The target is a phosphoribosyltransferase from Lactobacillaceae, or possibly one domain of it: MCLDCQRWQRTKQLLHNQALYRYKTPAMVDFFERYKFHGDYRLRWVFAATYQKLVRQYPRRQWLYVPIPVDKETFANRGFNQVVGLCPELRLTNCLRVIQTKGRIKQSHKNRIERLQTPQPFALNATVDLHNKQIVLLDDIYTTGQTLYHAQAVLVAAGARVVRAVTLAR

The starting design is a 76-residue minibinder: MRSRREILYARLEAILDFLEYLVEQGQEESEEFRAIVALYKDAAKEYNKLPPKVYKFPDPSEDRAEIVAIIKRRLR

Predicted complex (target, then binder):
Amino acid sequence: MCLDCQRWQRTKQLLHNQALYRYKTPAMVDFFERYKFHGDYRLRWVFAATYQKLVRQYPRRQWLYVPIPVDKETFANRGFNQVVGLCPELRLTNCLRVIQTKGRIKQSHKNRIERLQTPQPFALNATVDLHNKQIVLLDDIYTTGQTLYHAQAVLVAAGARVVRAVTLAR
Amino acid sequence: MRSRREILYARLEAILDFLEYLVEQGQEESEEFRAIVALYKDAAKEYNKLPPKVYKFPDPSEDRAEIVAIIKRRLR
């Protein structure tokens, strides 16, 4: 069990996350550099089928598929949500939004301790009934788990019964 | 709505483009390169079975040297 998983377990917020690939490999770092940071939307096709196959192990009749959102600035700069791009054939429940902040330091530039102390970045969009629902959170990369744990907290507070996660890499 | 052939074509082109990038970066011997070549092979087999069979993606005959050679020809 990784150190971050042990920390989340001690807080009784452990989230089960399935990942397809290890992130810290040259090929995966290069993939995300081109796809996520250079905005090469065509690259979603490399892994979309494989990613969606993993997500479908949670049948859509029993699970809501909730993607981690991107903020307005990221969407404007990149042109797409990188998680949604991996899921062209899935019916998604886009119930999360990013709470806009005016800070200049982005999450990716903060050190690990600063990232773990960041306030709740997510809120629900209006009117989705999550009471007693089973949810699969979708994200591209699991690092410390902070993003997924923040999203889980919002969904559980809204009544979700079970939350799982699927990422492309960890 | 894209047809299955169109989706597979787009996937195969994206895989080949990314494999070409990896060759340019000297990563053709990595485990990740092999995994992505496997994705190419599976997608190409499926695409090449679809009618009409006017165009076929190369079916690397299972040798990494042949796969790299196909990629390098495309880079020219």

The site is mostly helical. The target offers hydrophobic side chains at F31, L43, W45, V46 and F47, smaller residues at T25, P26 and A27, and charges at R22, D30, R34, R42 and R44. All structures and binding outcomes here are computed, so experiments might tell a different story. Each trial mutates the template, meaning the best binder so far.

Problem: Would you expect I7E+D17E to loosen the starting design's hold on the target?

Solution: Yes, the predicted hold loosens greatly. In the binder's first helix, I7 rests against target W45 and D17 grazes target R42. The variant has no reliable pose. Replacing a hydrophobic partner of the tryptophan with a charge may be costly, though D17E could contribute.

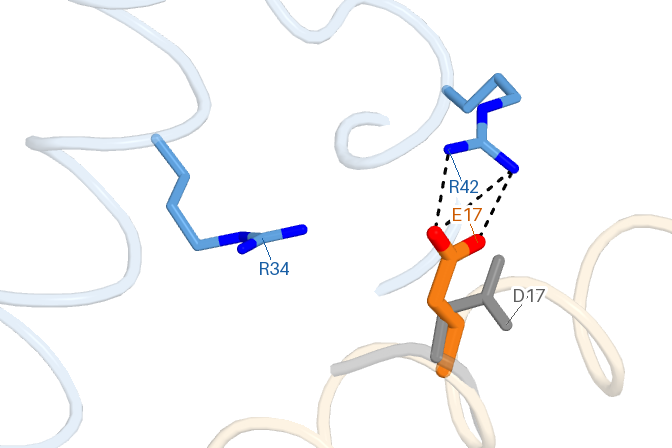
D17E is shown with target R34 and R42, with the old side chain gray, the new one orange and target residues blue. The close-ups each come from a single predicted structure, whose polar contacts are dashed; some don't hold up in repeat predictions, and the text doesn't count them.

Problem: Estimate whether A14F+F18V+Y21K improves, impairs, or maintains binding.

Solution: It likely impairs binding severely. Binder F18 lies against target D30, F31 and L43, and binder Y21 against target D30 and R34. With both rings removed and a new one at the small position 14, the binder cannot be placed confidently. Lost packing and crowding are both plausible causes.

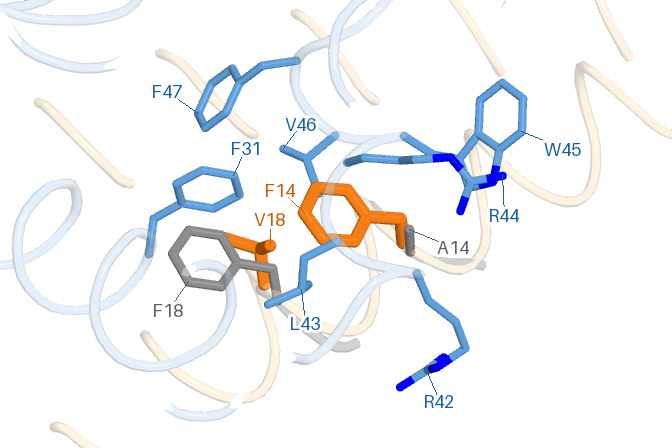
A14F+F18V is overlaid on the template's pose, with target F31, R42, L43, R44, W45, V46 and F47.

Problem: Does the A14M+E32G variant bind the target more tightly than the template?

Solution: No; predicted binding is far weaker. Binder A14 lightly touches target R42, L43, W45 and V46, where methionine may not fit. Glycine removes the second-helix side chain that forms a salt bridge with target R22 and meets target T25 and A27, and it also tends to destabilize helices. No dependable pose remains.

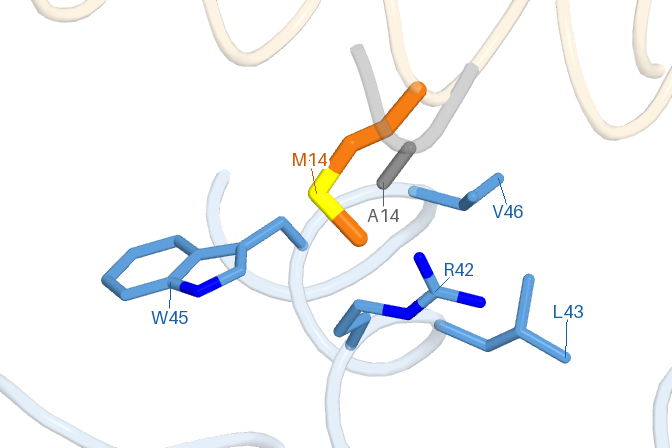
A14M appears among target R42, L43, W45 and V46.

Problem: Would you expect I7W+A14V+Q25E to weaken the binder's grip?

Solution: Yes, the modelled grip weakens, and the pose becomes uncertain. Binder I7 and A14 both adjoin target W45, so larger side chains may crowd it. Binder Q25 skims target D30, which could repel a glutamate.

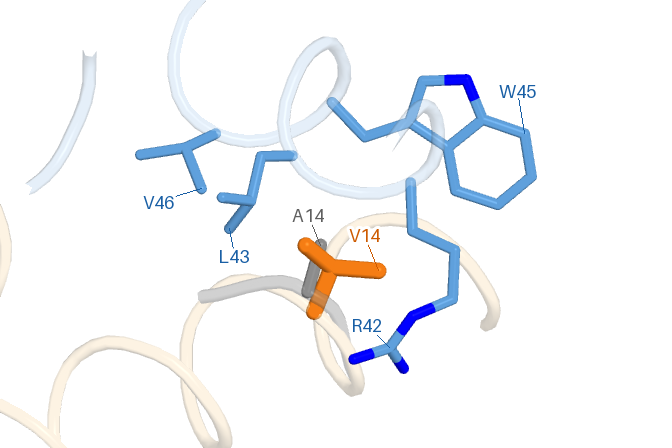
A14V is drawn with target R42, L43, W45 and V46.

Problem: Estimate whether I7L+A14M+Q27N+E31Y helps, harms, or preserves binding.

Solution: It likely does great harm, leaving no convincing pose. Binder Q27, in a loop, touches target P26 and hydrogen-bonds to target D30 and the backbone of target A27. The shorter asparagine may not reach these partners. The mutations at binder 7 and 14, by target W45, and at 31, by target R22, could share the blame.

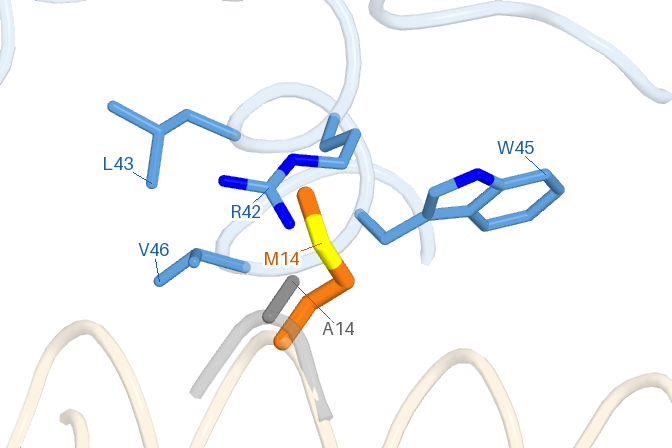
A14M is seen beside target R42, L43, W45 and V46.

Problem: Does I15L+Y21Q+E32K bind more tightly than the template?

Solution: No; computed binding is much weaker, with no settled pose. Lysine puts a positive charge where binder E32 pairs with target R22, possibly turning attraction into repulsion. I15L also reshapes the side chain against target V46, and Y21Q removes the ring against target D30 and R34.

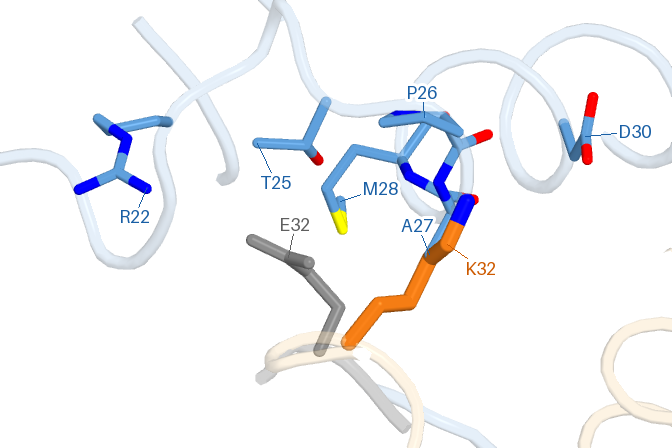
E32K is overlaid on the template's pose, with target R22, T25, P26, A27, M28 and D30.

Problem: Would you expect R2L to loosen the binder's hold?

Solution: No, it is predicted to tighten it. Binder R2, in a loop near the chain's start, sits close to another positive charge, target R44. Leucine instead rests against target W45. The gain belongs to this single mutation and probably reflects both less repulsion and added hydrophobic contact. This variant becomes the template.

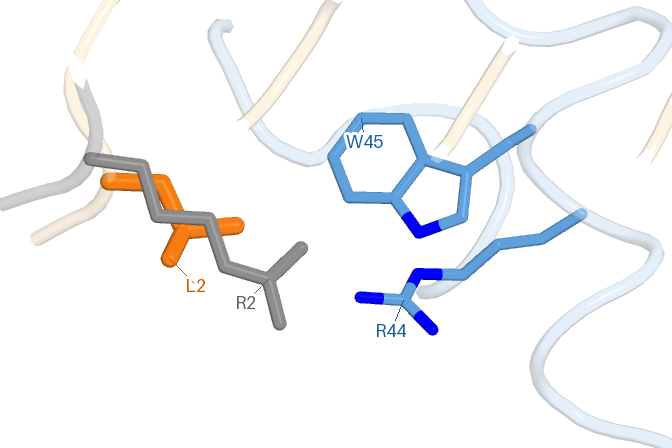
R2L is shown with target R44 and W45.

Problem: Estimate whether R11E+Y21F+Y55R improves, impairs, or maintains binding.

Solution: It likely improves binding. Binder position 11 keeps its contact with target W45, loses target A49 and now carries a like charge near target E89. Binder F21 still meets target D30 and R34, so that packing needs no hydroxyl. Binder position 55 has no lasting target contact either way. Elsewhere, binder A14 settles against target W45 and binder L39 against target T50, suggesting a better overall seating. No mutation can be credited alone, and all three carry forward.

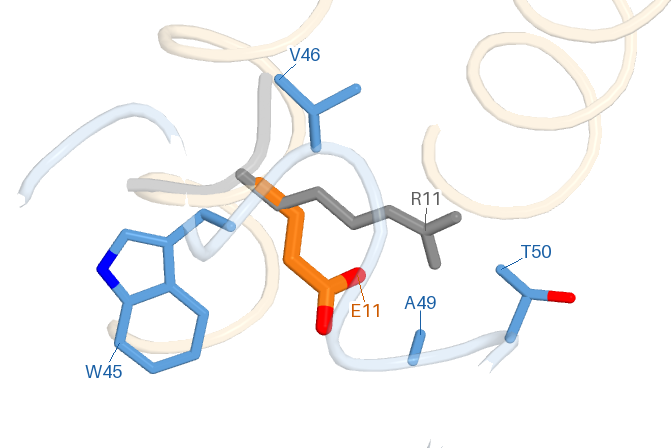
R11E appears with target W45, V46, A49 and T50.

Problem: Does F18V+E32P+I36V bind more tightly than this template?

Solution: No; expected binding is far weaker, and no trustworthy pose emerges. Binder F18 now nestles against target F31, L43 and V46, and binder I36 against target F47. Valines would fill less of this hydrophobic surface. Proline may also distort the second helix where binder E32 meets target T25 and A27.

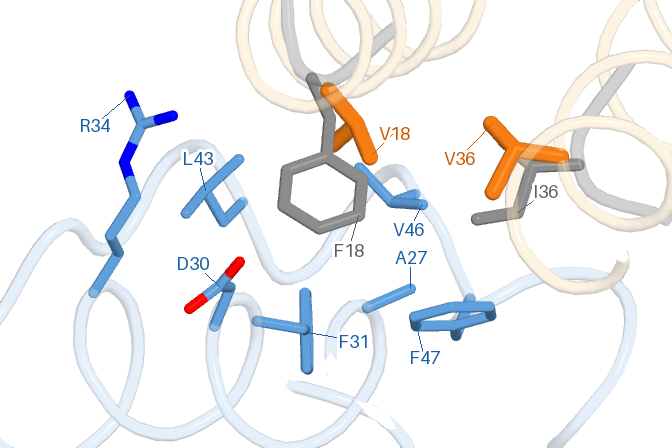
F18V+I36V is overlaid on the template's pose, with target A27, D30, F31, R34, L43, V46 and F47.

Problem: Would you expect L2F+E11M+L22H to loosen the hold?

Solution: Yes, the predicted hold loosens sharply, and the binder's placement is unclear. Binder L2 and E11 both touch target W45, while binder L22 covers target A27. Polar histidine may suit that alanine poorly, but its effect cannot be separated from the changes around the tryptophan.

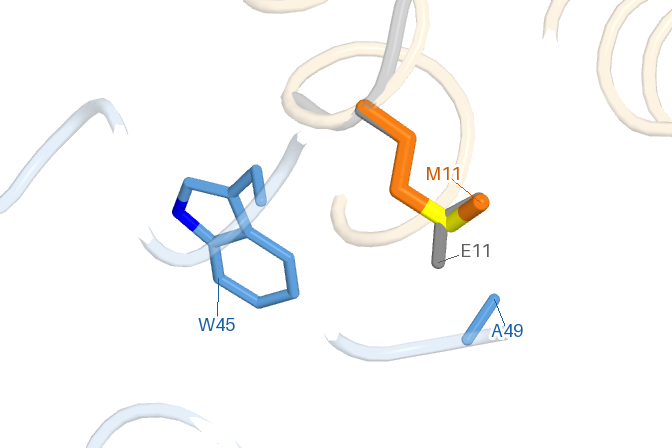
E11M is drawn with target W45 and A49.

Problem: Estimate whether A10V+F18L+I36M strengthens, weakens, or preserves binding.

Solution: It likely weakens binding greatly, with no credible pose. Binder A10 meets target W45, binder F18 meets target F31, L43 and V46, and binder I36 meets target F47. Every replacement is still hydrophobic, which suggests that shape matters at one or more of these positions.

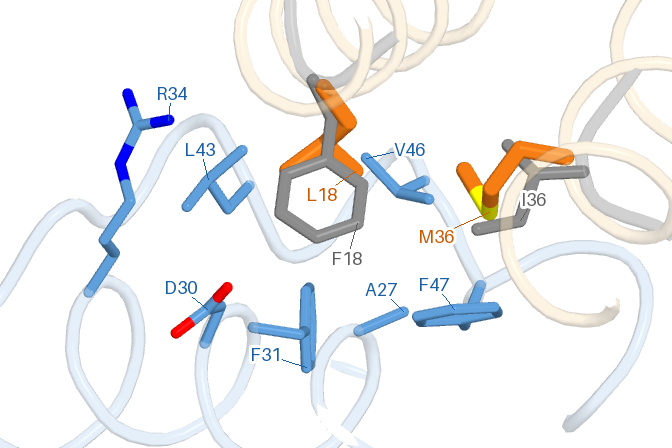
F18L+I36M is overlaid on the template's pose, with target A27, D30, F31, R34, L43, V46 and F47.

Problem: Does A10R+A35R bind more tightly than the template?

Solution: Yes, it is predicted to bind more tightly. Binder A35 only brushes target Y21, whereas the long arginine lies against that tyrosine and hydrogen-bonds to the backbone of target L20. Binder R10 keeps the contact with target W45, although it brings a like charge near target R44. The added reach at 35 plausibly explains the gain, but is not tested alone. Both mutations join the template.

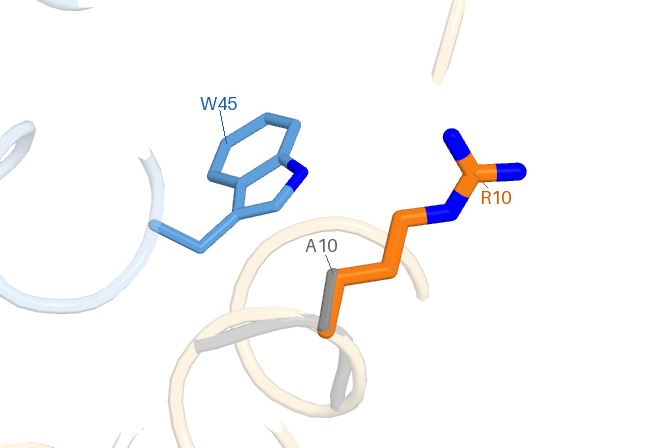
A10R is shown beside target W45.

Problem: Would you expect E11R+R35K+A65K to weaken the grip?

Solution: Yes, the computed grip is far weaker. Binder K35 still touches target Y21 but loses the backbone hydrogen bond to target L20, perhaps because lysine lacks arginine's broad array of donors. Binder R11 keeps target W45, adds target A49 and hydrogen-bonds to target T50, while binder L39 loses its contact with that threonine. Binder position 65, in the third helix, has no persistent target contact. A new hydrogen bond apparently need not repay losses elsewhere.

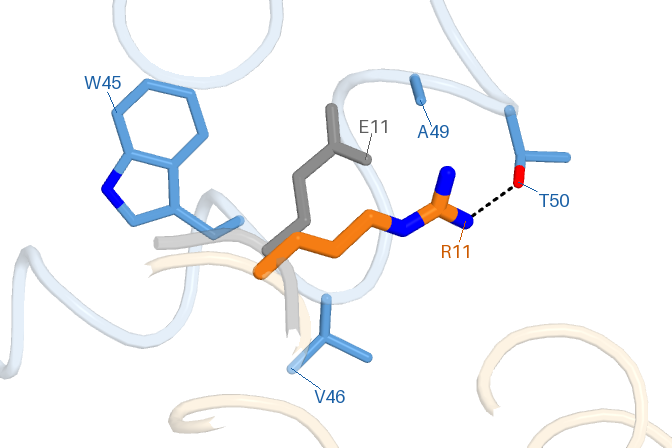
E11R appears with target W45, V46, A49 and T50.

Problem: Estimate whether E20D+V37A+A38L+N48A improves, impairs, or maintains binding.

Solution: It likely improves binding. None of these binder positions, one in the first helix and three in the second, touches the target consistently before or after. Binder R10 is no longer close to target R44, which may ease repulsion, but direct contacts do not explain the result. All four mutations carry forward.

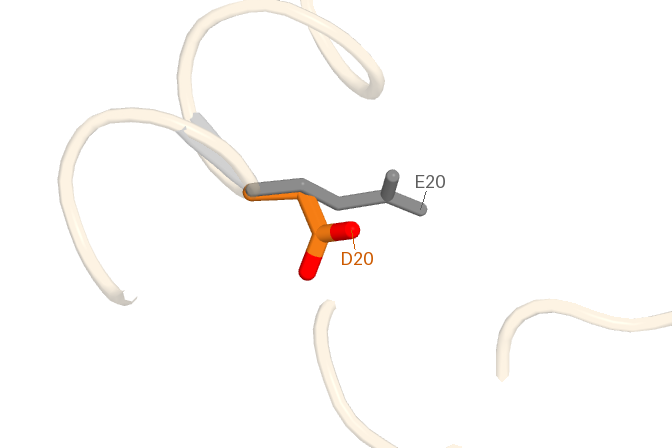
E20D is shown with no target residue near enough to draw.

Problem: Does L2G+E11V+E32R bind more tightly than the template?

Solution: No; predicted binding is much weaker, and the pose is unresolved. L2G removes one side chain resting on target W45, and E11V reshapes another. E32R reverses the charge against target T25 and A27. Any of these might unseat the binder.

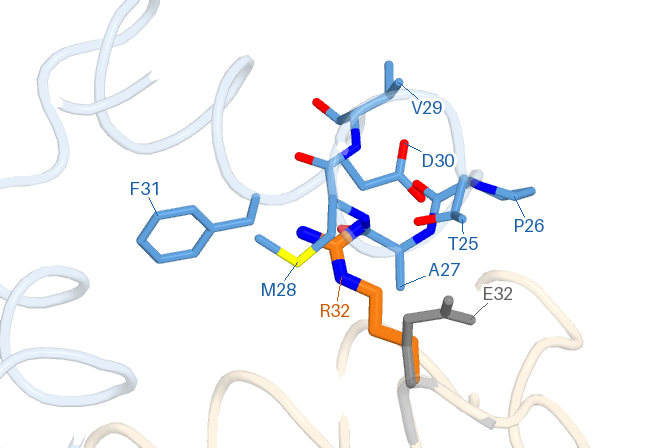
E32R is overlaid on the template's pose, with target T25 through F31.

Problem: Would you expect F18V alone to loosen the hold?

Solution: Yes, the modelled hold loosens greatly. The ring of binder F18 spans target F31, L43 and V46, and with valine no reliable pose is found. The short, branched side chain probably cannot bridge this patch. Here no accompanying mutation can share the blame.

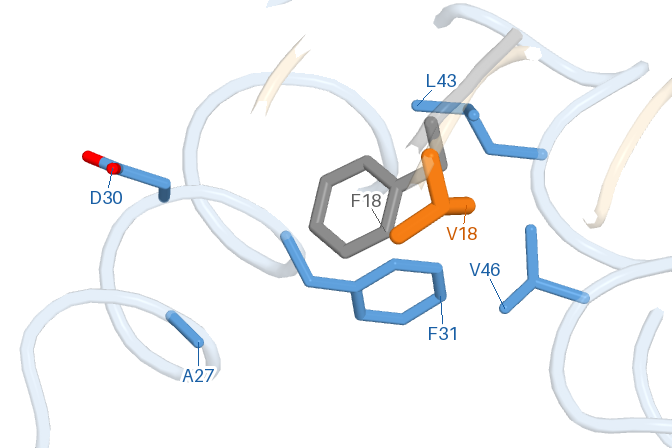
F18V is overlaid on the template's pose, with target A27, D30, F31, L43 and V46.

The best design carries R2L+A10R+R11E+E20D+Y21F+A35R+V37A+A38L+N48A+Y55R, has a confidently modelled interface and is predicted to bind far better than the start: MLSRREILYRELEAILDFLDFLVEQGQEESEEFRRIALLYKDAAKEYAKLPPKVRKFPDPSEDRAEIVAIIKRRLR

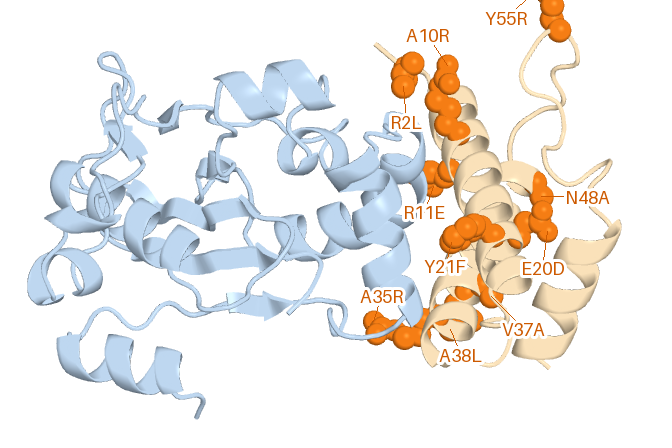
The final complex shows the target in pale blue and the binder in pale orange, with side chains that differ from the start as orange spheres.

The predictions favor a binder that fits the target's hydrophobic surface closely. The clearest preferences are phenylalanine at binder 18, against target F31, L43 and V46, and leucine over arginine at binder 2, against target W45. Binder I7, R10, E11 and a small A14 also surround that tryptophan. Hydrophobic binder I15 covers target V46, binder L22 covers target A27, and binder I36 and L39 cover target F47.

Around this core, the favored design keeps an aromatic ring at binder 21 against target D30 and R34, and a salt bridge from binder D17 to target R42. Long hydrogen-bond donors, binder Q27 and R35, reach the target backbone at A27 and L20, respectively.

The predictions argue most directly against shrinking binder F18 to valine. With less certainty, since these mutations come in groups, they also discourage enlarging binder A14, shortening binder Q27 or R35, and replacing binder I7, E11, E32 or I36.